Interviewer: The target is bacterial excinuclease ABC subunit C, possibly a single domain of it: MFIVYILFSETIDMYYVGHTANIKDRLVRHNQGRSKSTKRGIPWRLMYSESFKTKPEAYQREMQIKKKKSRKYIENLINSSE

The starting nanobody, numbered sequentially along its chain, is: QVQLQESGGGLVQAGGSLRLSCAASGNTRIINNAGWYRQAPGKEREFVAAIVTVGITDYADSVKGRFTISRDNAKNTVYLQMNSLKPEDTAVYYCASLLKTYWGQGTQVTVSS

Predicted starting complex, target first:
Amino acid sequence: MFIVYILFSETIDMYYVGHTANIKDRLVRHNQGRSKSTKRGIPWRLMYSESFKTKPEAYQREMQIKKKKSRKYIENLINSSE
Amino acid sequence: QVQLQESGGGLVQAGGSLRLSCAASGNTRIINNAGWYRQAPGKEREFVAAIVTVGITDYADSVKGRFTISRDNAKNTVYLQMNSLKPEDTAVYYCASLLKTYWGQGTQVTVSS
């Protein structure tokens, strides 16, 4: 089981998109400053998730979301889930 | 019209338990990514717990192991089970969408020592 997730930082007013096989461990790592890309935005809060059976599917979804380069698109996902 | 309605607050002795409910109406998809926040007198509103689409949960450190967020999609309701309550948990508790677009009116939780 692989999770595509979206985090939000009030500190820098930004979203972060990633994927992981272990969301609990990954969120802790982000908030402990163990990830270079998210260090400046601590603390991060989980806002959204999607589950996939395979890592390639999760990676493709993550890239699809990132390629939109749209805050509005991300917020629509969070509001329109399901 | 989207509405969130909290219930289940009250007065409880330290060590006790309460279960808060947050019922959604109008656009019930808002509980897919929803959370609980609280505001004690003289303090800023703070995050308590969140639940997201696939049922993954997140908690403030101060409540981990004592509070549990859950969701019943059939009832369009999010819950907060609060166990081992402490006087410092005293606050108005709010249900909200995680984007903080929609808020309930709040329910008072008072924990006496």
């Amino acid at each position: 089981m692989f999770i595509v997730y979206i985090l939000f930082s009030e500190t820098i007013d930004m979203y972060y998109v990633g994927h992981t096989a272990n969301i609990k461990d990954r969120l802790v790592r982000h908030n402990q400053g163990r990830s270079k890309s998210t260090k400046r935005g601590i603390p991060w809060r989980l806002m959204y998730s999607e589950s996939f059976k395979t890592k390639p599917e999760a990676y493709q979804r993550e890239m699809q979301i990132k390629k939109k380069k749209s805050r509005k698109y991300i917020e629509n996902l969070i509001n329109s889930s399901e | 019209q989207v509405q969130l309605q909290e219930s289940g607050g009250g007065l409880v002795q330290a060590g006790g338990s309460l279960r808060l409910s947050c019922a959604a109406s109008g656009n019930t998809r808002i509980i897919n990514n929803a959370g609980w926040y609280r505001q004690a007198p003289g303090k800023e509103r703070e995050f308590v717990a969140a639940i997201v689409t696939v049922g993954i949960t997140d908690y403030a450190d101060s409540v981990k192991g004592r509070f549990t967020i859950s969701r019943d999609n059939a009832k369009n309701t999010v819950y907060l089970q609060m166990n081992s309550l402490k006087p410092e948990d005293t606050a108005v508790y709010y249900c909200a969408s995680l984007l903080k677009t929609y808020w309930g009116q709040g329910t008072q939780v008072t924990v006496s020592s």

Designer: Every structure and binding outcome here is a computational prediction, not a measurement.

Interviewer: With D58M in CDR2 and L99F in CDR3, does the nanobody bind more tightly or more loosely?

Designer: Far more loosely, by prediction, with no reliable pose. Binder Asp58 had a salt bridge to target Arg45, and Leu99 lay against target Tyr15, Glu75, Ile78 and Asn79. Either substitution could be responsible.

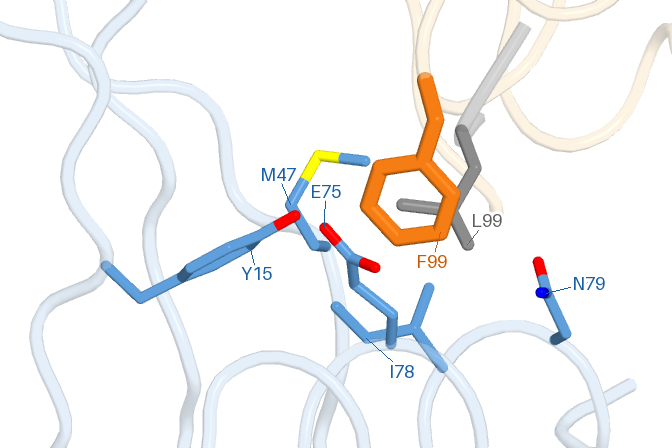
L99F near target Tyr15, Glu75, Ile78 and Asn79, with the old side chain gray, the new one orange and the target blue. Throughout, dashed lines are the polar contacts of just the one model drawn; the text goes by what most predictions agree on, which may be fewer bonds.

Interviewer: Does L99H alone hold the target more tightly?

Designer: Seemingly not; the predicted grip loosens. Histidine keeps target Glu75, Ile78 and Asn79 but loses Tyr15. Its polar ring may fit here less well than leucine.

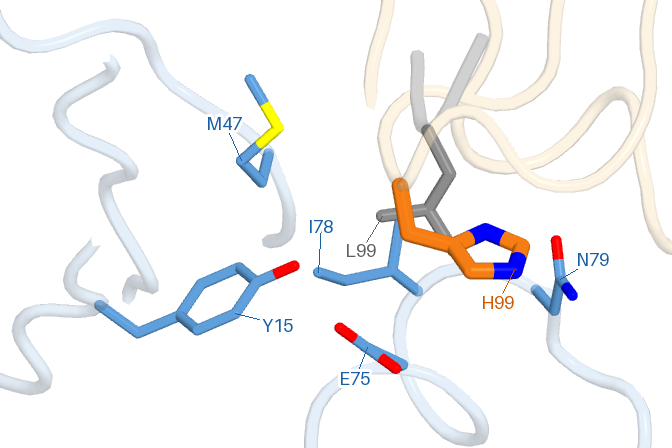
L99H near target Tyr15, Glu75, Ile78 and Asn79.

Interviewer: Would I30V in CDR1, together with L99G, make binding worse or better?

Designer: Better in the model, so this becomes the working design. Gly99 trades leucine's packing for a backbone hydrogen bond to target Asn79. Val30 grazes that residue, whereas Ile30 had no steady contact. This design cannot separate their contributions.

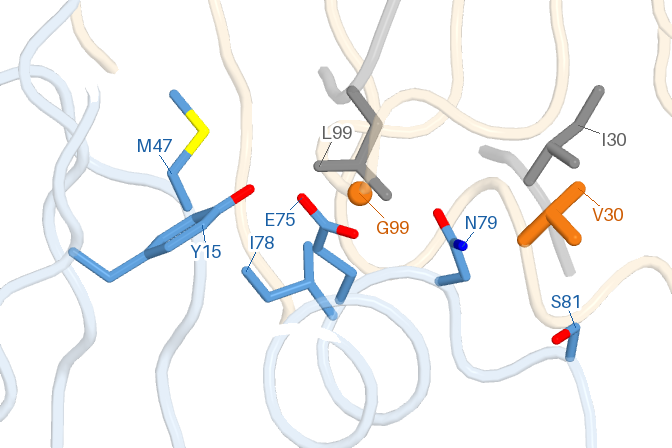
L99G and I30V near target Glu75, Ile78, Asn79 and Ser81.

Interviewer: Does L98P, in CDR3, improve or worsen binding?

Designer: It worsens predicted binding greatly, leaving no dependable pose. Leu98 rested against target Met47. Proline reaches less far and constrains the backbone, which may distort the loop.

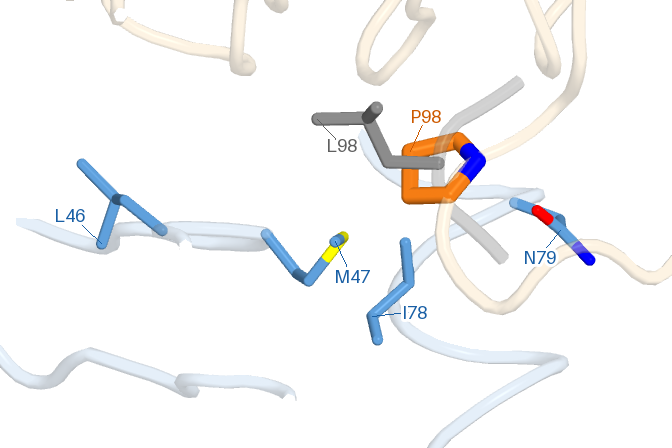
L98P near target Leu46, Met47, Ile78 and Asn79.

Interviewer: How would L98M fare against the working design?

Designer: Likely far worse. Methionine still meets target Met47, and binder Lys100 gains a salt bridge to target Glu10, so the contacts don't explain it. Leucine's branched shape may matter.

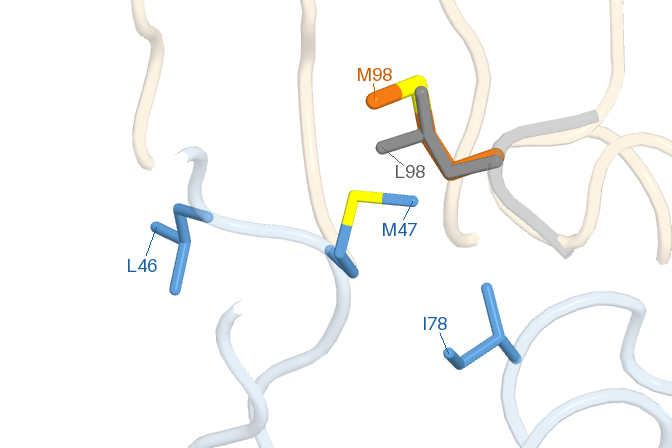
L98M near target Leu46, Met47 and Ile78.

Interviewer: Is binding tighter or looser with I56K, in CDR2?

Designer: Much looser, by prediction, and no convincing pose emerges. Ile56 nestled against target Ile23, Lys24 and Leu46. A positive charge probably suits neither the hydrophobic residues nor the lysine.

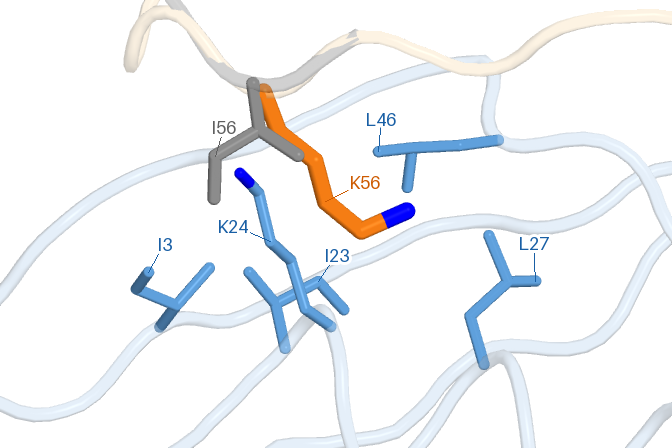
I56K laid onto the earlier design's pose, near target Ile23, Lys24 and Leu46.

Interviewer: Does V52F, also in CDR2, strengthen the hold?

Designer: Seemingly not; the predicted hold weakens sharply, with no settled pose. Val52 sat against the target strand from Leu46 to Ser49, where an aromatic ring may have no room.

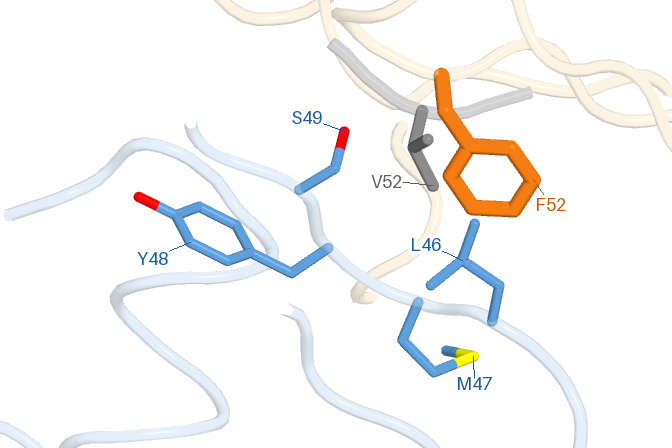
V52F near target Leu46, Met47, Tyr48 and Ser49.

Interviewer: Would Y59L, in the same loop, hurt or help?

Designer: It is predicted to help, and joins the working design. Tyr59 made a backbone hydrogen bond to target Arg45, while leucine only brushes that residue. The contacts leave the gain unexplained.

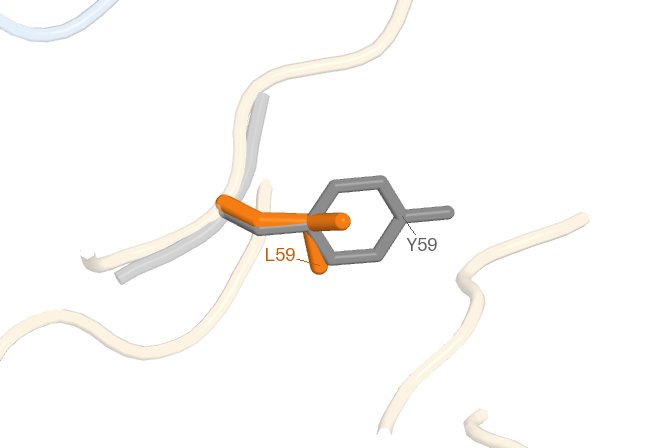
Y59L, with no target residue close enough to draw.

Interviewer: Does N33H, in CDR1, improve or worsen things?

Designer: It worsens computed binding. Like asparagine, histidine touches target Tyr48 and hydrogen-bonds to Ile78's backbone, and it adds bonds to Ser49 and Ser80. But it loses Met47, and binder Arg29 loses its bond to Ser80's backbone. The ring may unsettle its neighbours.

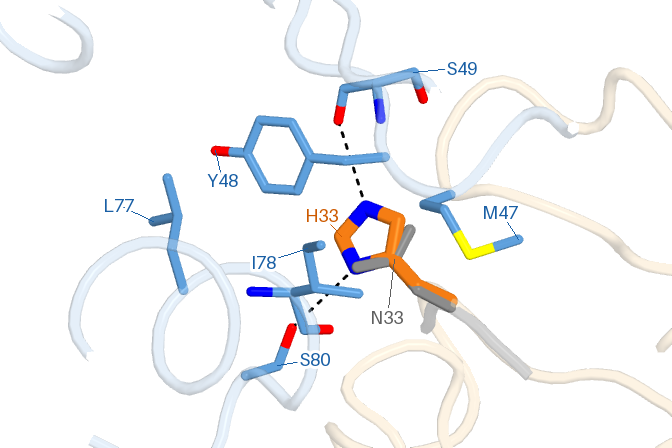
N33H near target Met47, Tyr48, Ser49, Ile78 and Ser80.

Interviewer: How would the binder fare carrying L59D and, in CDR3, K100L?

Designer: Likely far worse. Position 59 still only skims target Arg45. Lys100 leaned on target Phe8, whereas leucine merely grazes Asn79, and binder Asp58 stops packing against Arg45. Neither substitution can be singled out.

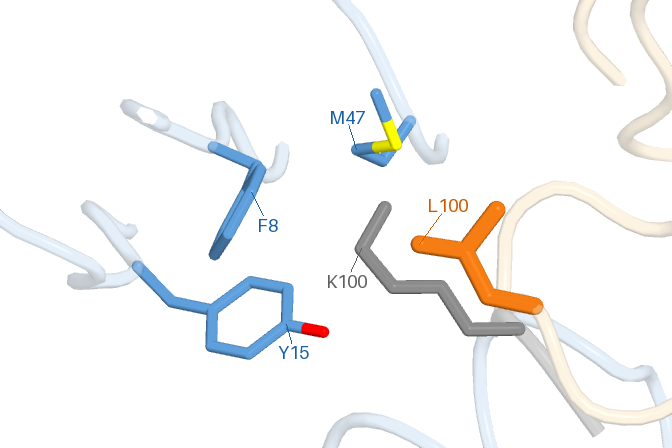
K100L near target Phe8, Tyr15 and Met47.

Interviewer: Does R29E, in CDR1, tighten or loosen binding?

Designer: Neither; predicted binding is about the same, so Arg29 stays. Arginine lay against target Ser80 and hydrogen-bonded to its backbone, while glutamate makes only glancing contact from Asn79 to Glu82. That tail seems to contribute little here.

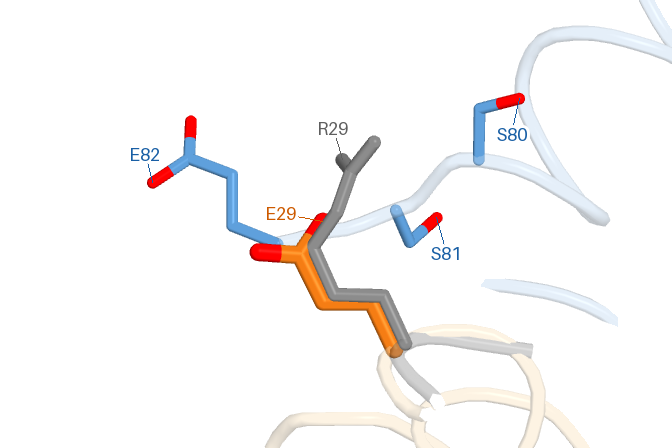
R29E near target Ser80, Ser81 and Glu82.

Interviewer: Does reverting with V30I give a firmer grip?

Designer: Seemingly not; the modelled grip stays similar, and Val30 remains. Both residues just brush target Asn79, which suggests the earlier paired gain came from Gly99.

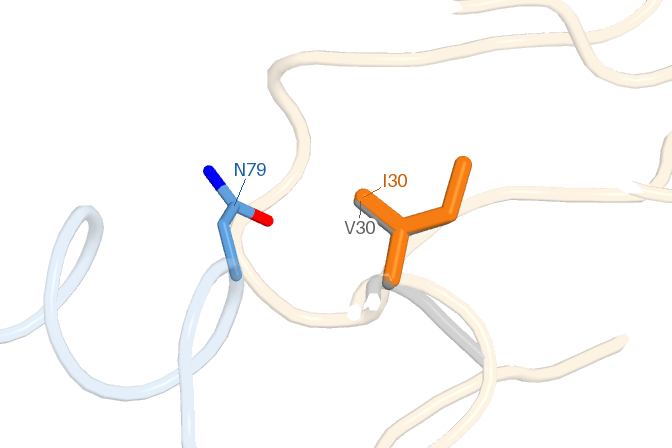
V30I near target Asn79.

Interviewer: Would the other reversion, G99L, be worse or better?

Designer: Far worse in the prediction, which supports crediting glycine. Leucine regains packing on target Glu75, Ile78 and Asn79 but gives up the backbone bond to Asn79, and CDR2 contacts shift. Having no side chain may let the loop settle closer to this helix.

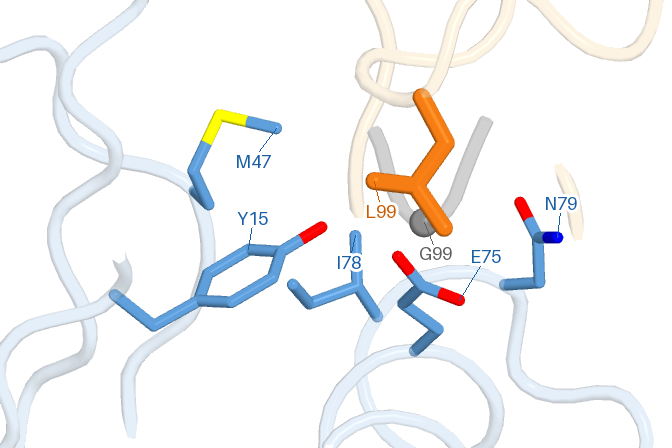
G99L near target Glu75, Ile78 and Asn79.

Interviewer: Does L98F improve or worsen binding?

Designer: It worsens predicted binding greatly. Phenylalanine still touches target Met47, but binder Val54 loses its backbone bond to target Ser49, and binder Arg29 its bond to Ser80. Taken with proline and methionine, this suggests a site needing leucine's particular shape.

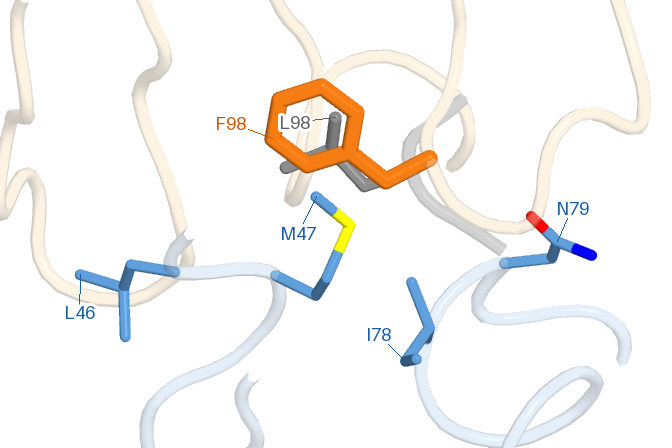
L98F near target Leu46, Met47, Ile78 and Asn79.

Interviewer: How would I56Y with G99S compare with the working design?

Designer: Likely worse. Tyr56 keeps target Ile23 and reaches Ile3, but loses Lys24 and Leu46. Ser99 touches target Glu75 and Ile78 and hydrogen-bonds to Asn79, replacing glycine's backbone bond. Either substitution could carry the cost.

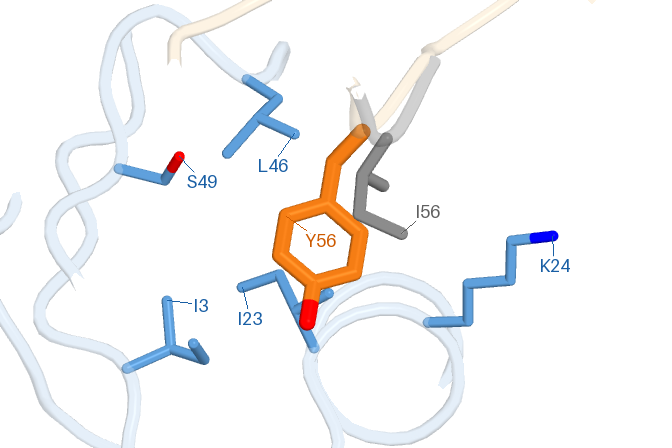
I56Y near target Ile3, Ile23, Lys24 and Leu46.

Interviewer: Is binding tighter or looser with V54L, in CDR2?

Designer: Tighter, by prediction, and it enters the working design. Leucine preserves valine's packing and backbone bond with target Ser49 while extending to Ile3 and Ser51. That added coverage apparently outweighs losses nearby, including binder Thr53's backbone bond to Ser49.

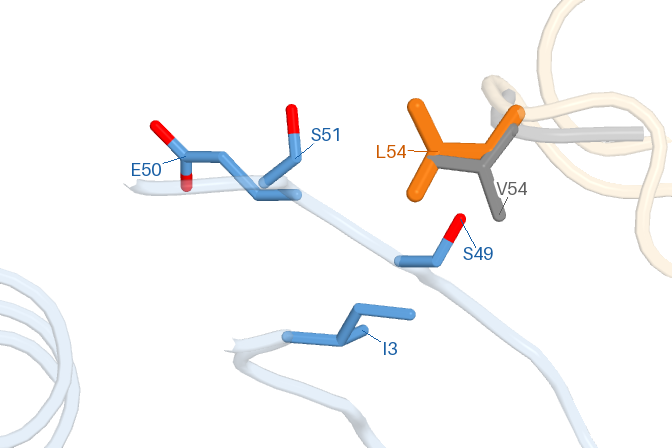
V54L near target Ile3, Ser49, Glu50 and Ser51.

Interviewer: Do N33Y and V52K together hold the target more tightly?

Designer: Seemingly not; the predicted grip is far weaker, with no credible pose. Asn33 engaged target Tyr48 and Ile78, and Val52 covered target Leu46 to Tyr48. Tyrosine may crowd its site, or lysine may bury a charge; the pair cannot tell us which.

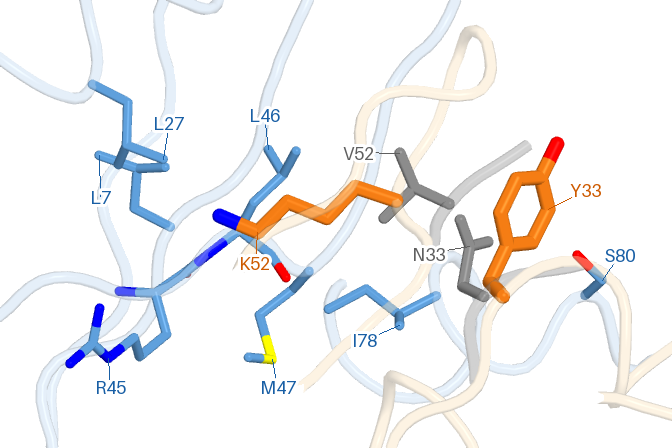
N33Y and V52K laid onto the earlier design's pose, near target Leu46, Met47, Ile78 and Ser80.

Interviewer: Would D58M on its own make binding worse or better?

Designer: Far worse in the model, with no trustworthy pose. Asp58 touched target Leu27 and Leu46, formed a salt bridge with Arg45 and hydrogen-bonded to Leu46's backbone. Methionine cannot replace that carboxylate, which may also explain the result with L99F.

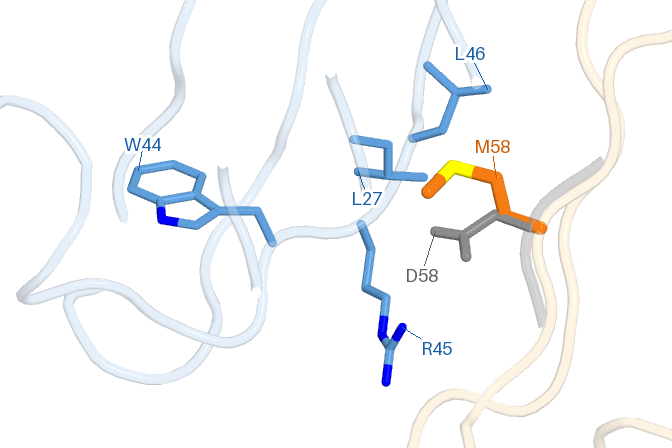
D58M laid onto the earlier design's pose, near target Leu27, Arg45 and Leu46.

Interviewer: Which design is best overall?

Designer: The one carrying I30V, V54L, Y59L and L99G. It is predicted to bind far better than the start, with a confidently modelled interface. Its sequence is: QVQLQESGGGLVQAGGSLRLSCAASGNTRVINNAGWYRQAPGKEREFVAAIVTLGITDLADSVKGRFTISRDNAKNTVYLQMNSLKPEDTAVYYCASLGKTYWGQGTQVTVSS

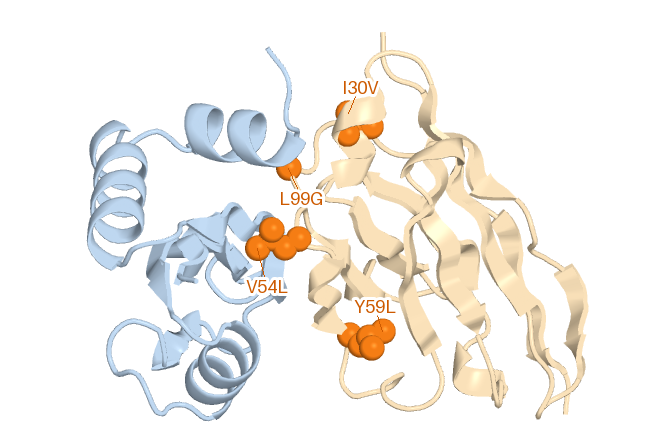
The final complex, with the target pale blue, the binder pale orange and side chains that differ from the start as orange spheres.

Interviewer: What does this target want from a binder?

Designer: The predictions favor a close fit along the target strand from Arg45 to Ser51 and the helix end at Ile78 and Asn79. Along the strand, the binder wants Asp58's negative charge against Arg45 and aliphatic side chains of the appropriate size: compact Val52, longer Leu54 reaching target Ile3, Ile56 on target Ile23 and Leu46, and Leu98 on Met47. At the helix, they favor small, polar Asn33 and glycine at 99, whose backbone bonds to Asn79.

Binder positions 29 and 30 tolerate the alternatives tried, and leucine is preferred to tyrosine at 59 for unclear reasons. The predictions argue against rings at 33, 52 or 98, a positive charge at 56, bulk at 99 and removing the carboxylate at 58. Extra contacts alone do not ensure better predicted binding.